Engineer: What is the target?

Analyst: Large ribosomal subunit protein uL18 from Wolbachia. The site spans two helices and their adjoining loops.

Engineer: Here is the target sequence: MRRLYNFLSNYERRKIRNRKKLNGNFRISLFKSNRHFYAQLIDDTKSITLTSASTLDPKIRDACKSKVNANSVRQVASLMAERLSGVKLDQQIIFDCGAYKYTGVISQFAEVLRNAGLRF

And the starting nanobody, numbered sequentially: QVQLVESGGGLVQAGGSLRLSCAASGFTVSTYNMGWYRQAPGKEREFVAAILGKVDLTYYADSVKGRFTISRDNAKNTVYLQMNSLKPEDTAVYYCAVFRGLSFRGADGVAYWGQGTQVTVSS

Modelled complex:
């Protein structure tokens, strides 16, 4: 079946590519310091942050205790999921680890979001 | 085939409590994000509460936070809404919902609706 799409006309291929560009991509961007963990949902087509969460947020700051560990990262993930629940997630989401490896607290954060129903 | 059957609605005085049940069939409640919406007469359906399927996280509308508790019984394949300290403004038809994913605060994020159960809170 997928081999049939290799025979699409140049016009049809351009139309498919242009449609994907119009949909754009959302990106989960992370930053981790020694004491704090940050996450943003970025709309790459508009270059804006749609929502964010971090260990500095007043709602979770006291529970996170200025530490980056499994507990604080789960607190950020829970808060991020709450804020994402109010966003229309109608575009493909890329989980952007940046220079971080997909291990430890990074993977723990990602798995909470994935289990919450975020697809990436 | 998916079915959601709500029960537990009724008439209650302000300050009282009710427990709504949503018995599900055709799928396993612990694998989907589920929750409750409500619709007062002349108003749009509004989000009330969500319980996530694969992670034990719950979320509430600000208007019910601290008064309502959503829970799940996987053995009975049922989601509950415990409503305490009820107010006349809680009067509405309450709908059980299965959510498509994480975007459950908008009605567009609902994959399946129950038939609804009436809750009437008298002053």
């Amino acid at each position: 079946m997928r081999r049939l799409y290799n025979f699409l006309s140049n016009y049809e291929r351009r139309k498919i590519r242009n449609r994907k560009k119009l949909n754009g991509n959302f990106r989960i961007s992370l930053f981790k310091s020694n004491r704090h963990f940050y996450a943003q949902l970025i709309d790459d087509t508009k270059s804006i942050t749609l929502t964010s969460a971090s260990t500095l947020d007043p709602k979770i700051r006291d529970a996170c205790k200025s530490k980056v560990n499994a507990n604080s990262v789960r607190q950020v993930a829970s808060l991020m999921a709450e804020r994402l629940s109010g966003v229309k997630l109608d575009q493909q989401i890329i989980f952007d680890c940046g220079a971080y490896k997909y291990t430890g607290v990074i993977s723990q954060f990602a798995e909470v979001l994935r289990n919450a129903g975020l697809r990436f | 085939q998916v079915q959601l059957v709500e029960s537990g609605g009724g008439l209650v005085q302000a300050g009282g409590s009710l427990r709504l049940s949503c018995a599900a069939s055709g799928f396993t409640v612990s694998t989907y994000n589920m929750g409750w919406y409500r619709q007062a007469p002349g108003k749009e359906r509004e989000f009330v509460a969500a319980i996530l399927g694969k992670v034990d996280l719950t979320y509430y509308a600000d208007s019910v936070k601290g008064r309502f508790t959503i829970s799940r019984d996987n053995a009975k394949n049922t989601v509950y809404l415990q409503m305490n300290s009820l107010k006349p403004e809680d009067t509405a038809v309450y709908y059980c919902a299965v959510f498509r994913g994480l975007s459950f605060r908008g009605a567009d994020g609902v994959a399946y609706w129950g038939q609804g159960t009436q809750v009437t809170v008298s002053s």

How do they meet?

Analyst: The structures, and every verdict on whether binding rises, falls or holds, are computed rather than measured. The binder's CDR1 and CDR2 reach target S78, N115 and A116, while CDR3 lies along target A81 to V87.

Engineer: For the first step, does L52A+F104Y enhance, reduce or preserve affinity?

Analyst: It sharply reduces predicted affinity, leaving no reliable pose. Binder L52 in CDR2 rests on target A116, and F104 in CDR3 on target S85. Alanine removes bulk and tyrosine adds a hydroxyl; either could be responsible.

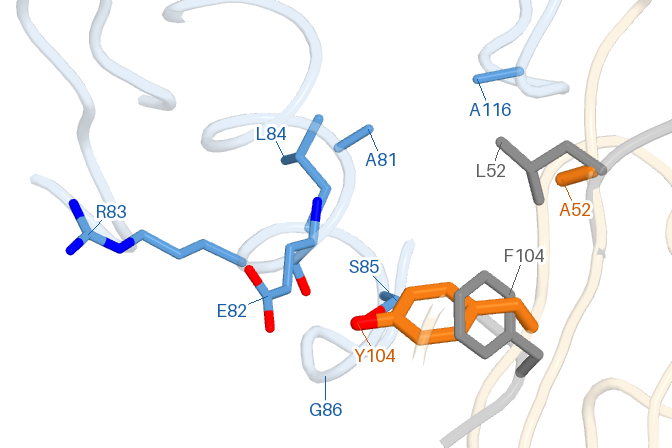
L52A+F104Y overlaid on the earlier pose near target S85 and A116, with old side chains gray, new ones orange and target residues blue. Each close-up shows one of several predicted models, with close polar atoms joined by dashes; the discussion ignores those that don't recur across predictions.

Engineer: True or false: G101Y+R105N binds about as well as the starting design.

Analyst: False; predicted binding is far worse, with no dependable pose. In CDR3, G101 grazes target G117, while R105 forms a salt bridge with target E82 and hydrogen bonds with S85. Tyrosine may crowd the loop, or asparagine may lack the reach and charge.

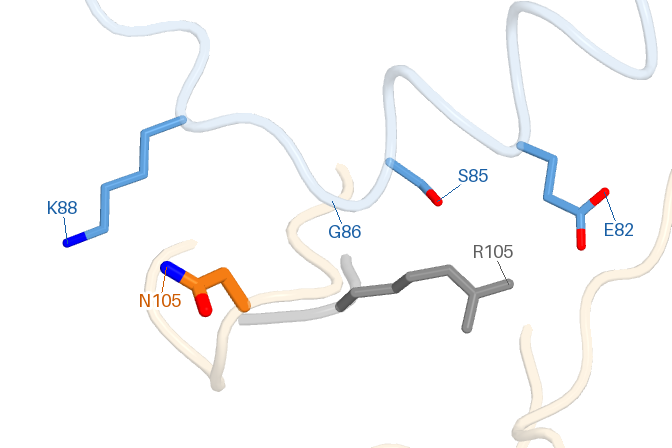
R105N overlaid on the earlier pose near target E82, S85 and G86.

Engineer: Does K54N improve binding?

Analyst: No, it is predicted to bind far worse. This CDR2 position loses its packing against target N115, and the pose shifts, bringing binder Y112 against target L4. The shorter side chain may hold this edge less securely here.

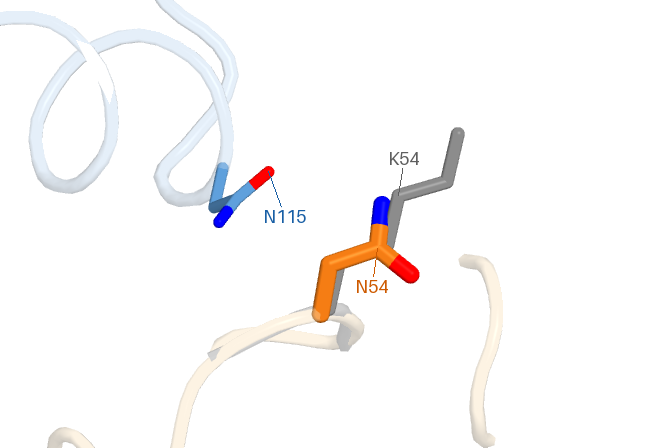
K54N near target N115, with the old binder overlaid on the new pose.

Engineer: How would you categorise R100K?

Analyst: Affinity-neutral in the prediction. This CDR3 arginine has no stable target contact, and lysine keeps the charge while only brushing target R119. The starting design stays.

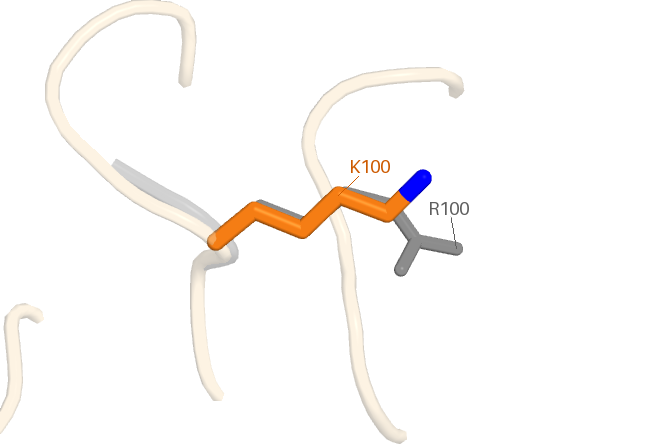
R100K, with no target residue close enough to draw.

Engineer: L102I leaves binding about equal: true or false?

Analyst: False; it is predicted to bind better and becomes the best design so far. Isoleucine keeps leucine's contacts with target A81, L84, A116 and L118, trades S85 for G117, and gains a backbone-to-backbone hydrogen bond with G117. Branching nearer the backbone may position CDR3 for that bond while still covering the hydrophobic patch.

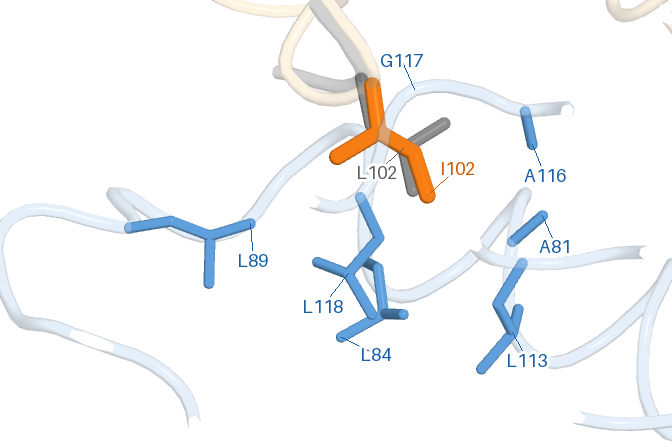
L102I among target A81, L84, A116, G117 and L118.

Engineer: Does adding R100Q help?

Analyst: Yes, predicted binding rises, and the substitution is kept. Neither residue holds a target contact, so the effect looks indirect, perhaps from removing positive charge. Binder G106 gains a backbone hydrogen bond with target S85, although binder R105 leaves target G86 and binder K65 nears the like-charged target K59.

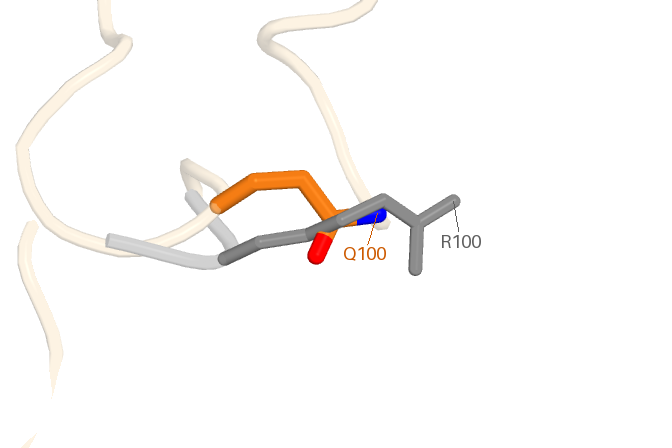
R100Q, with no target residue within drawing range.

Engineer: Which category fits K54G+I102L?

Analyst: Strongly affinity-reducing in the model, with no trustworthy pose. Glycine removes the side chain lying on target N115, and leucine undoes the earlier gain beside target G117. Leucine docked in the starting design, which casts suspicion on glycine without isolating it.

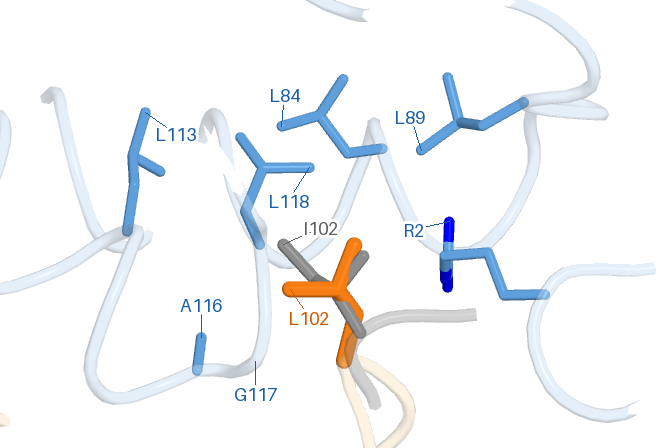
I102L near target L84, A116, G117 and L118.

Engineer: True or false: Q100R+A107E matches the best design so far.

Analyst: False; predicted binding is worse. Neither CDR3 position contacts the target steadily, yet binder I102 and G106 lose their backbone bonds to target G117 and S85. This fits the earlier preference for glutamine, though the glutamate may contribute.

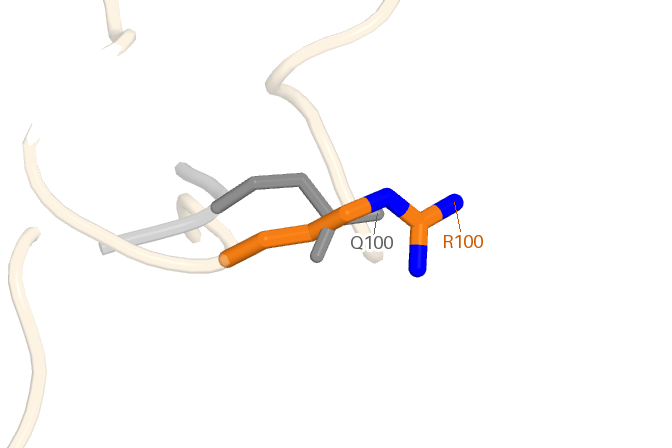
Q100R, with no target residue near enough to show.

Engineer: Is S103D an improvement?

Analyst: No, computed binding is far worse. Serine here only skims target S85 and L89, and aspartate only S85. Binder I102 loses its hold on target G117, despite new CDR2 hydrogen bonds to target R74 and S78. The negative charge may unsettle CDR3.

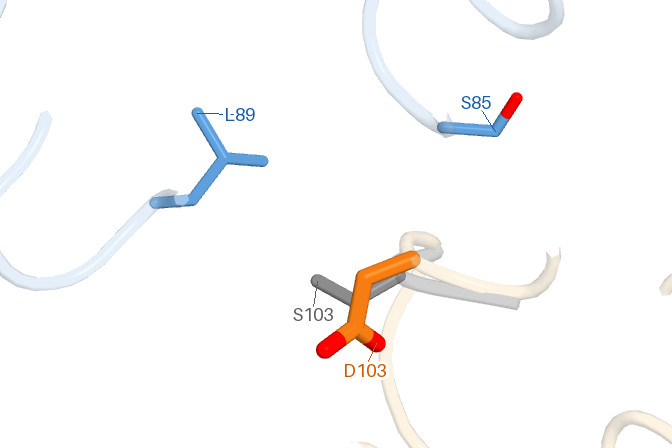
S103D beside target S85 and L89.

Engineer: How does L52P classify?

Analyst: Strongly affinity-reducing by prediction, with no convincing pose. Proline replaces the leucine packed on target A116 and removes a backbone NH, which could distort the base of CDR2.

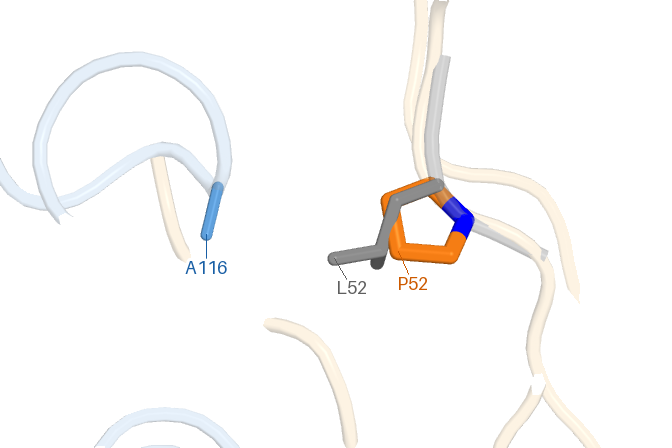
L52P overlaid on the earlier pose near target A116.

Engineer: True or false: I102M+F104Q binds about equally.

Analyst: False; predicted binding is far worse, and the pose is uncertain. Flexible methionine replaces the branched anchor on the target's hydrophobic patch, and polar glutamine replaces the ring on target S85. Their effects cannot be separated.

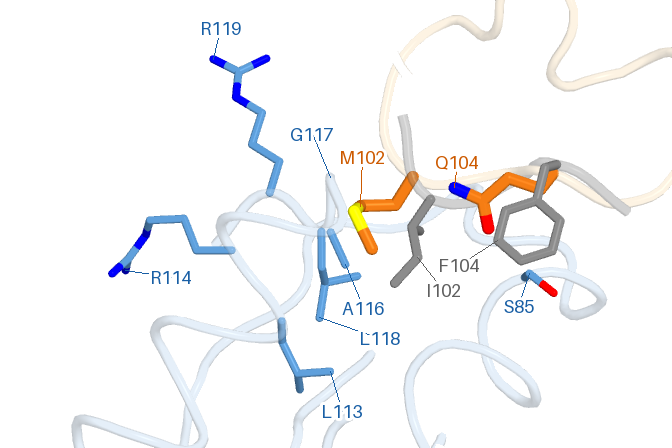
I102M+F104Q overlaid on the earlier pose near target S85, A116, G117 and L118.

Engineer: Does F104W+G106R raise affinity?

Analyst: Yes, predicted affinity rises, making this the best design so far. Tryptophan keeps the packing on target S85, hydrogen bonds to it and reaches A81. Arginine trades glycine's backbone bond to target S85 for packing along G86, V87 and K88. Both cover more surface, so either may drive the gain.

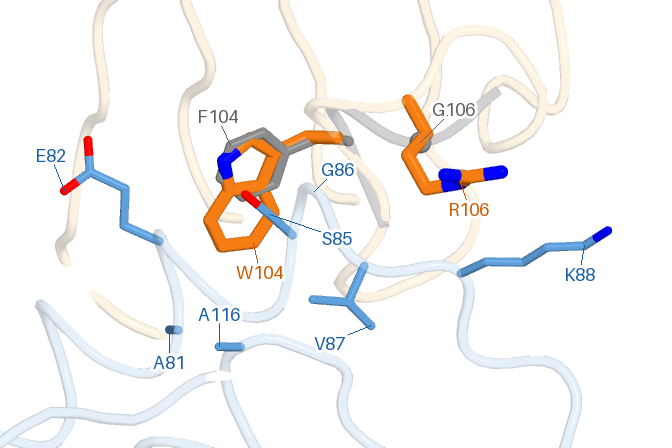
F104W+G106R near target A81, S85, G86, V87 and K88.

Engineer: What category is R105P?

Analyst: Strongly affinity-reducing in the prediction, with no credible pose. Binder R105 now hydrogen bonds to the backbone of target E82, R83 and S85 and packs on S85 and G86. Proline has neither arginine's donors nor a backbone NH, which probably dismantles that network.

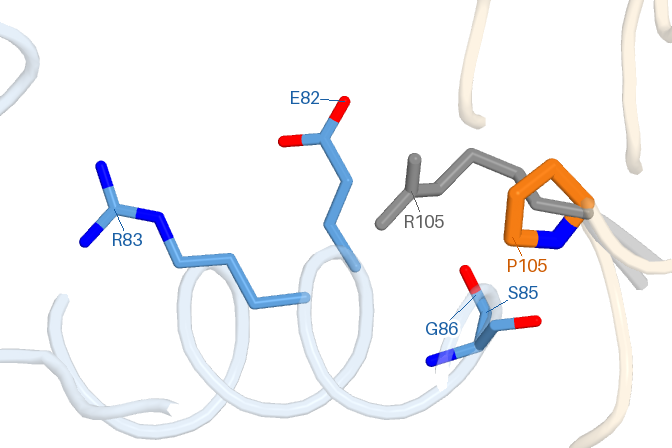
R105P overlaid on the earlier pose near target E82, R83, S85 and G86.

Engineer: G101P preserves binding: true or false?

Analyst: False; it is predicted to bind worse. Proline packs on target G117, which glycine only grazes, but the pose shifts. Binder I102 loses its packing on target A116 and its bond to G117, suggesting the loop needs glycine's freedom.

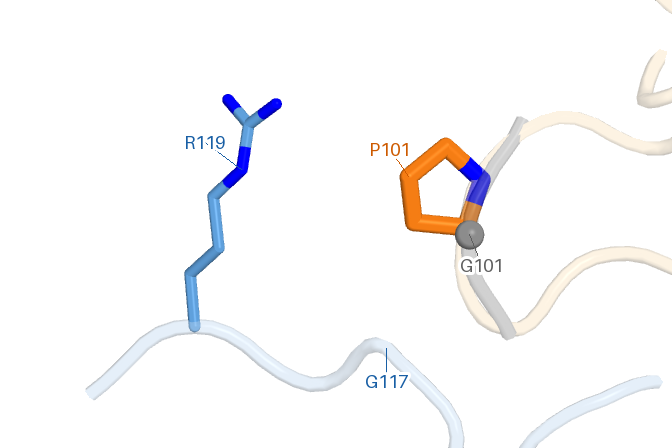
G101P near target G117 and R119.

Engineer: Does S103W+R106T bind better?

Analyst: No, far worse in the model. Tryptophan gains a hydrogen bond to the backbone of target V87, but the short threonine gives up arginine's packing along target G86 to K88. Binder I102 also loses target G117, and binder V55 loses target A116. Either substitution could cause this.

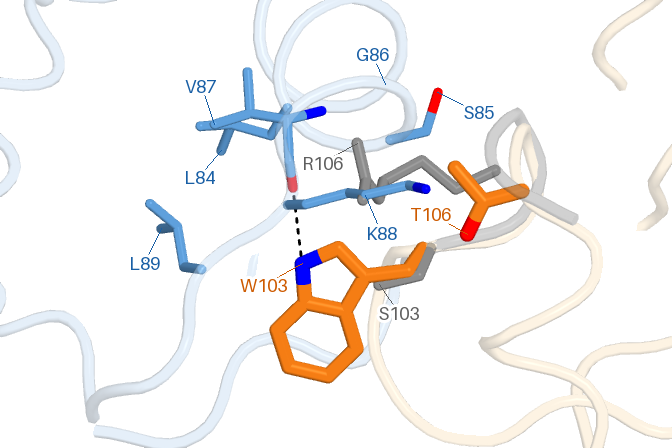
S103W+R106T along target S85, G86, V87 and K88.

Engineer: Where does I102S fall?

Analyst: It is predicted to reduce affinity. Serine still touches target G117 and L118, but loses A81, L84, A116 and the backbone bond. Binder W104 reaches target A116, apparently without making up for the missing hydrophobic bulk.

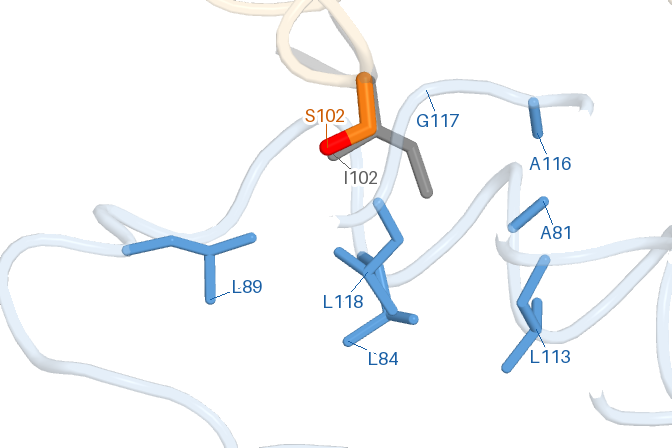
I102S among target A81, L84, A116, G117 and L118.

Engineer: True or false: K54N on the current background leaves binding about equal.

Analyst: True, the predictions are about equal, and lysine stays. This time asparagine keeps the packing on target N115. Perhaps the revised CDR3 steadies the pose enough to tolerate a substitution that was costly before.

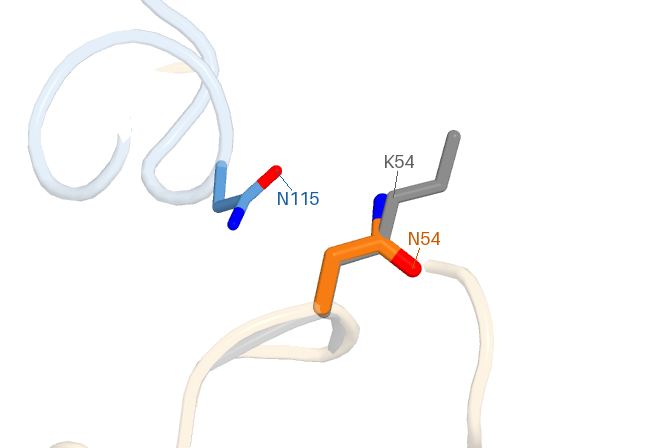
K54N beside target N115.

Engineer: Does S103R increase binding?

Analyst: No, predicted binding is about the same, so serine stays. Arginine packs on target L89 and bonds to its backbone. Meanwhile binder R105 swaps several hydrogen bonds for a salt bridge with target E82, so gains and losses may cancel.

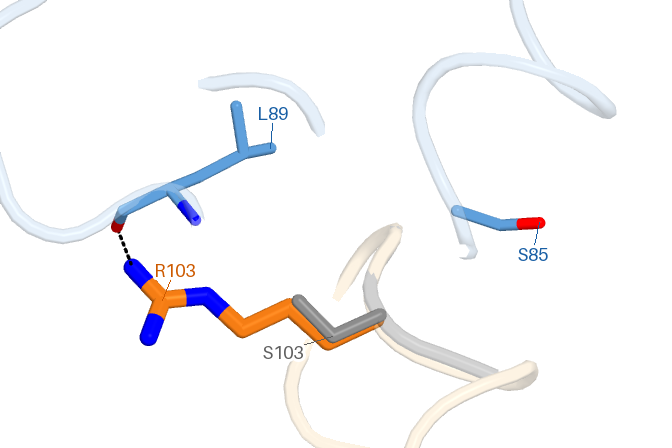
S103R beside target S85 and L89.

Engineer: Which design is best overall?

Analyst: The one carrying R100Q+L102I+F104W+G106R, predicted to bind far better than the start, with a confidently modelled interface.

Its sequence is: QVQLVESGGGLVQAGGSLRLSCAASGFTVSTYNMGWYRQAPGKEREFVAAILGKVDLTYYADSVKGRFTISRDNAKNTVYLQMNSLKPEDTAVYYCAVFQGISWRRADGVAYWGQGTQVTVSS

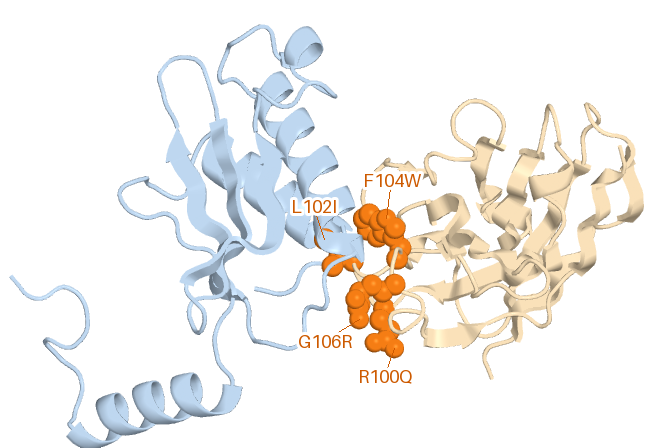
The final complex, with the target pale blue, the binder pale orange and side chains that differ from the start as orange spheres.

Engineer: What does this target want from a binder?

Analyst: The predictions favor a branched hydrophobic anchor, binder I102, on target A81, L84, A116 and L118, with a backbone bond to G117. Binder R105 supplies hydrogen bond donors to the end of the helix around target E82 to S85. Beside it, the large aromatic W104 and long R106 are favored as a pair, covering target A81 and S85 to K88.

Binder N33, L52 and V55 hold target A116, while binder L57 and Y59 hold target S78. Within CDR3, the predictions prefer neutral glutamine at 100, glycine at 101, and serine or arginine at 103. They disfavor proline at binder positions 52, 101 and 105, aspartate at 103, and small, polar serine at 102. Above all, they favor keeping the anchor seated, since new contacts elsewhere repeatedly fail to offset losing its bond to target G117.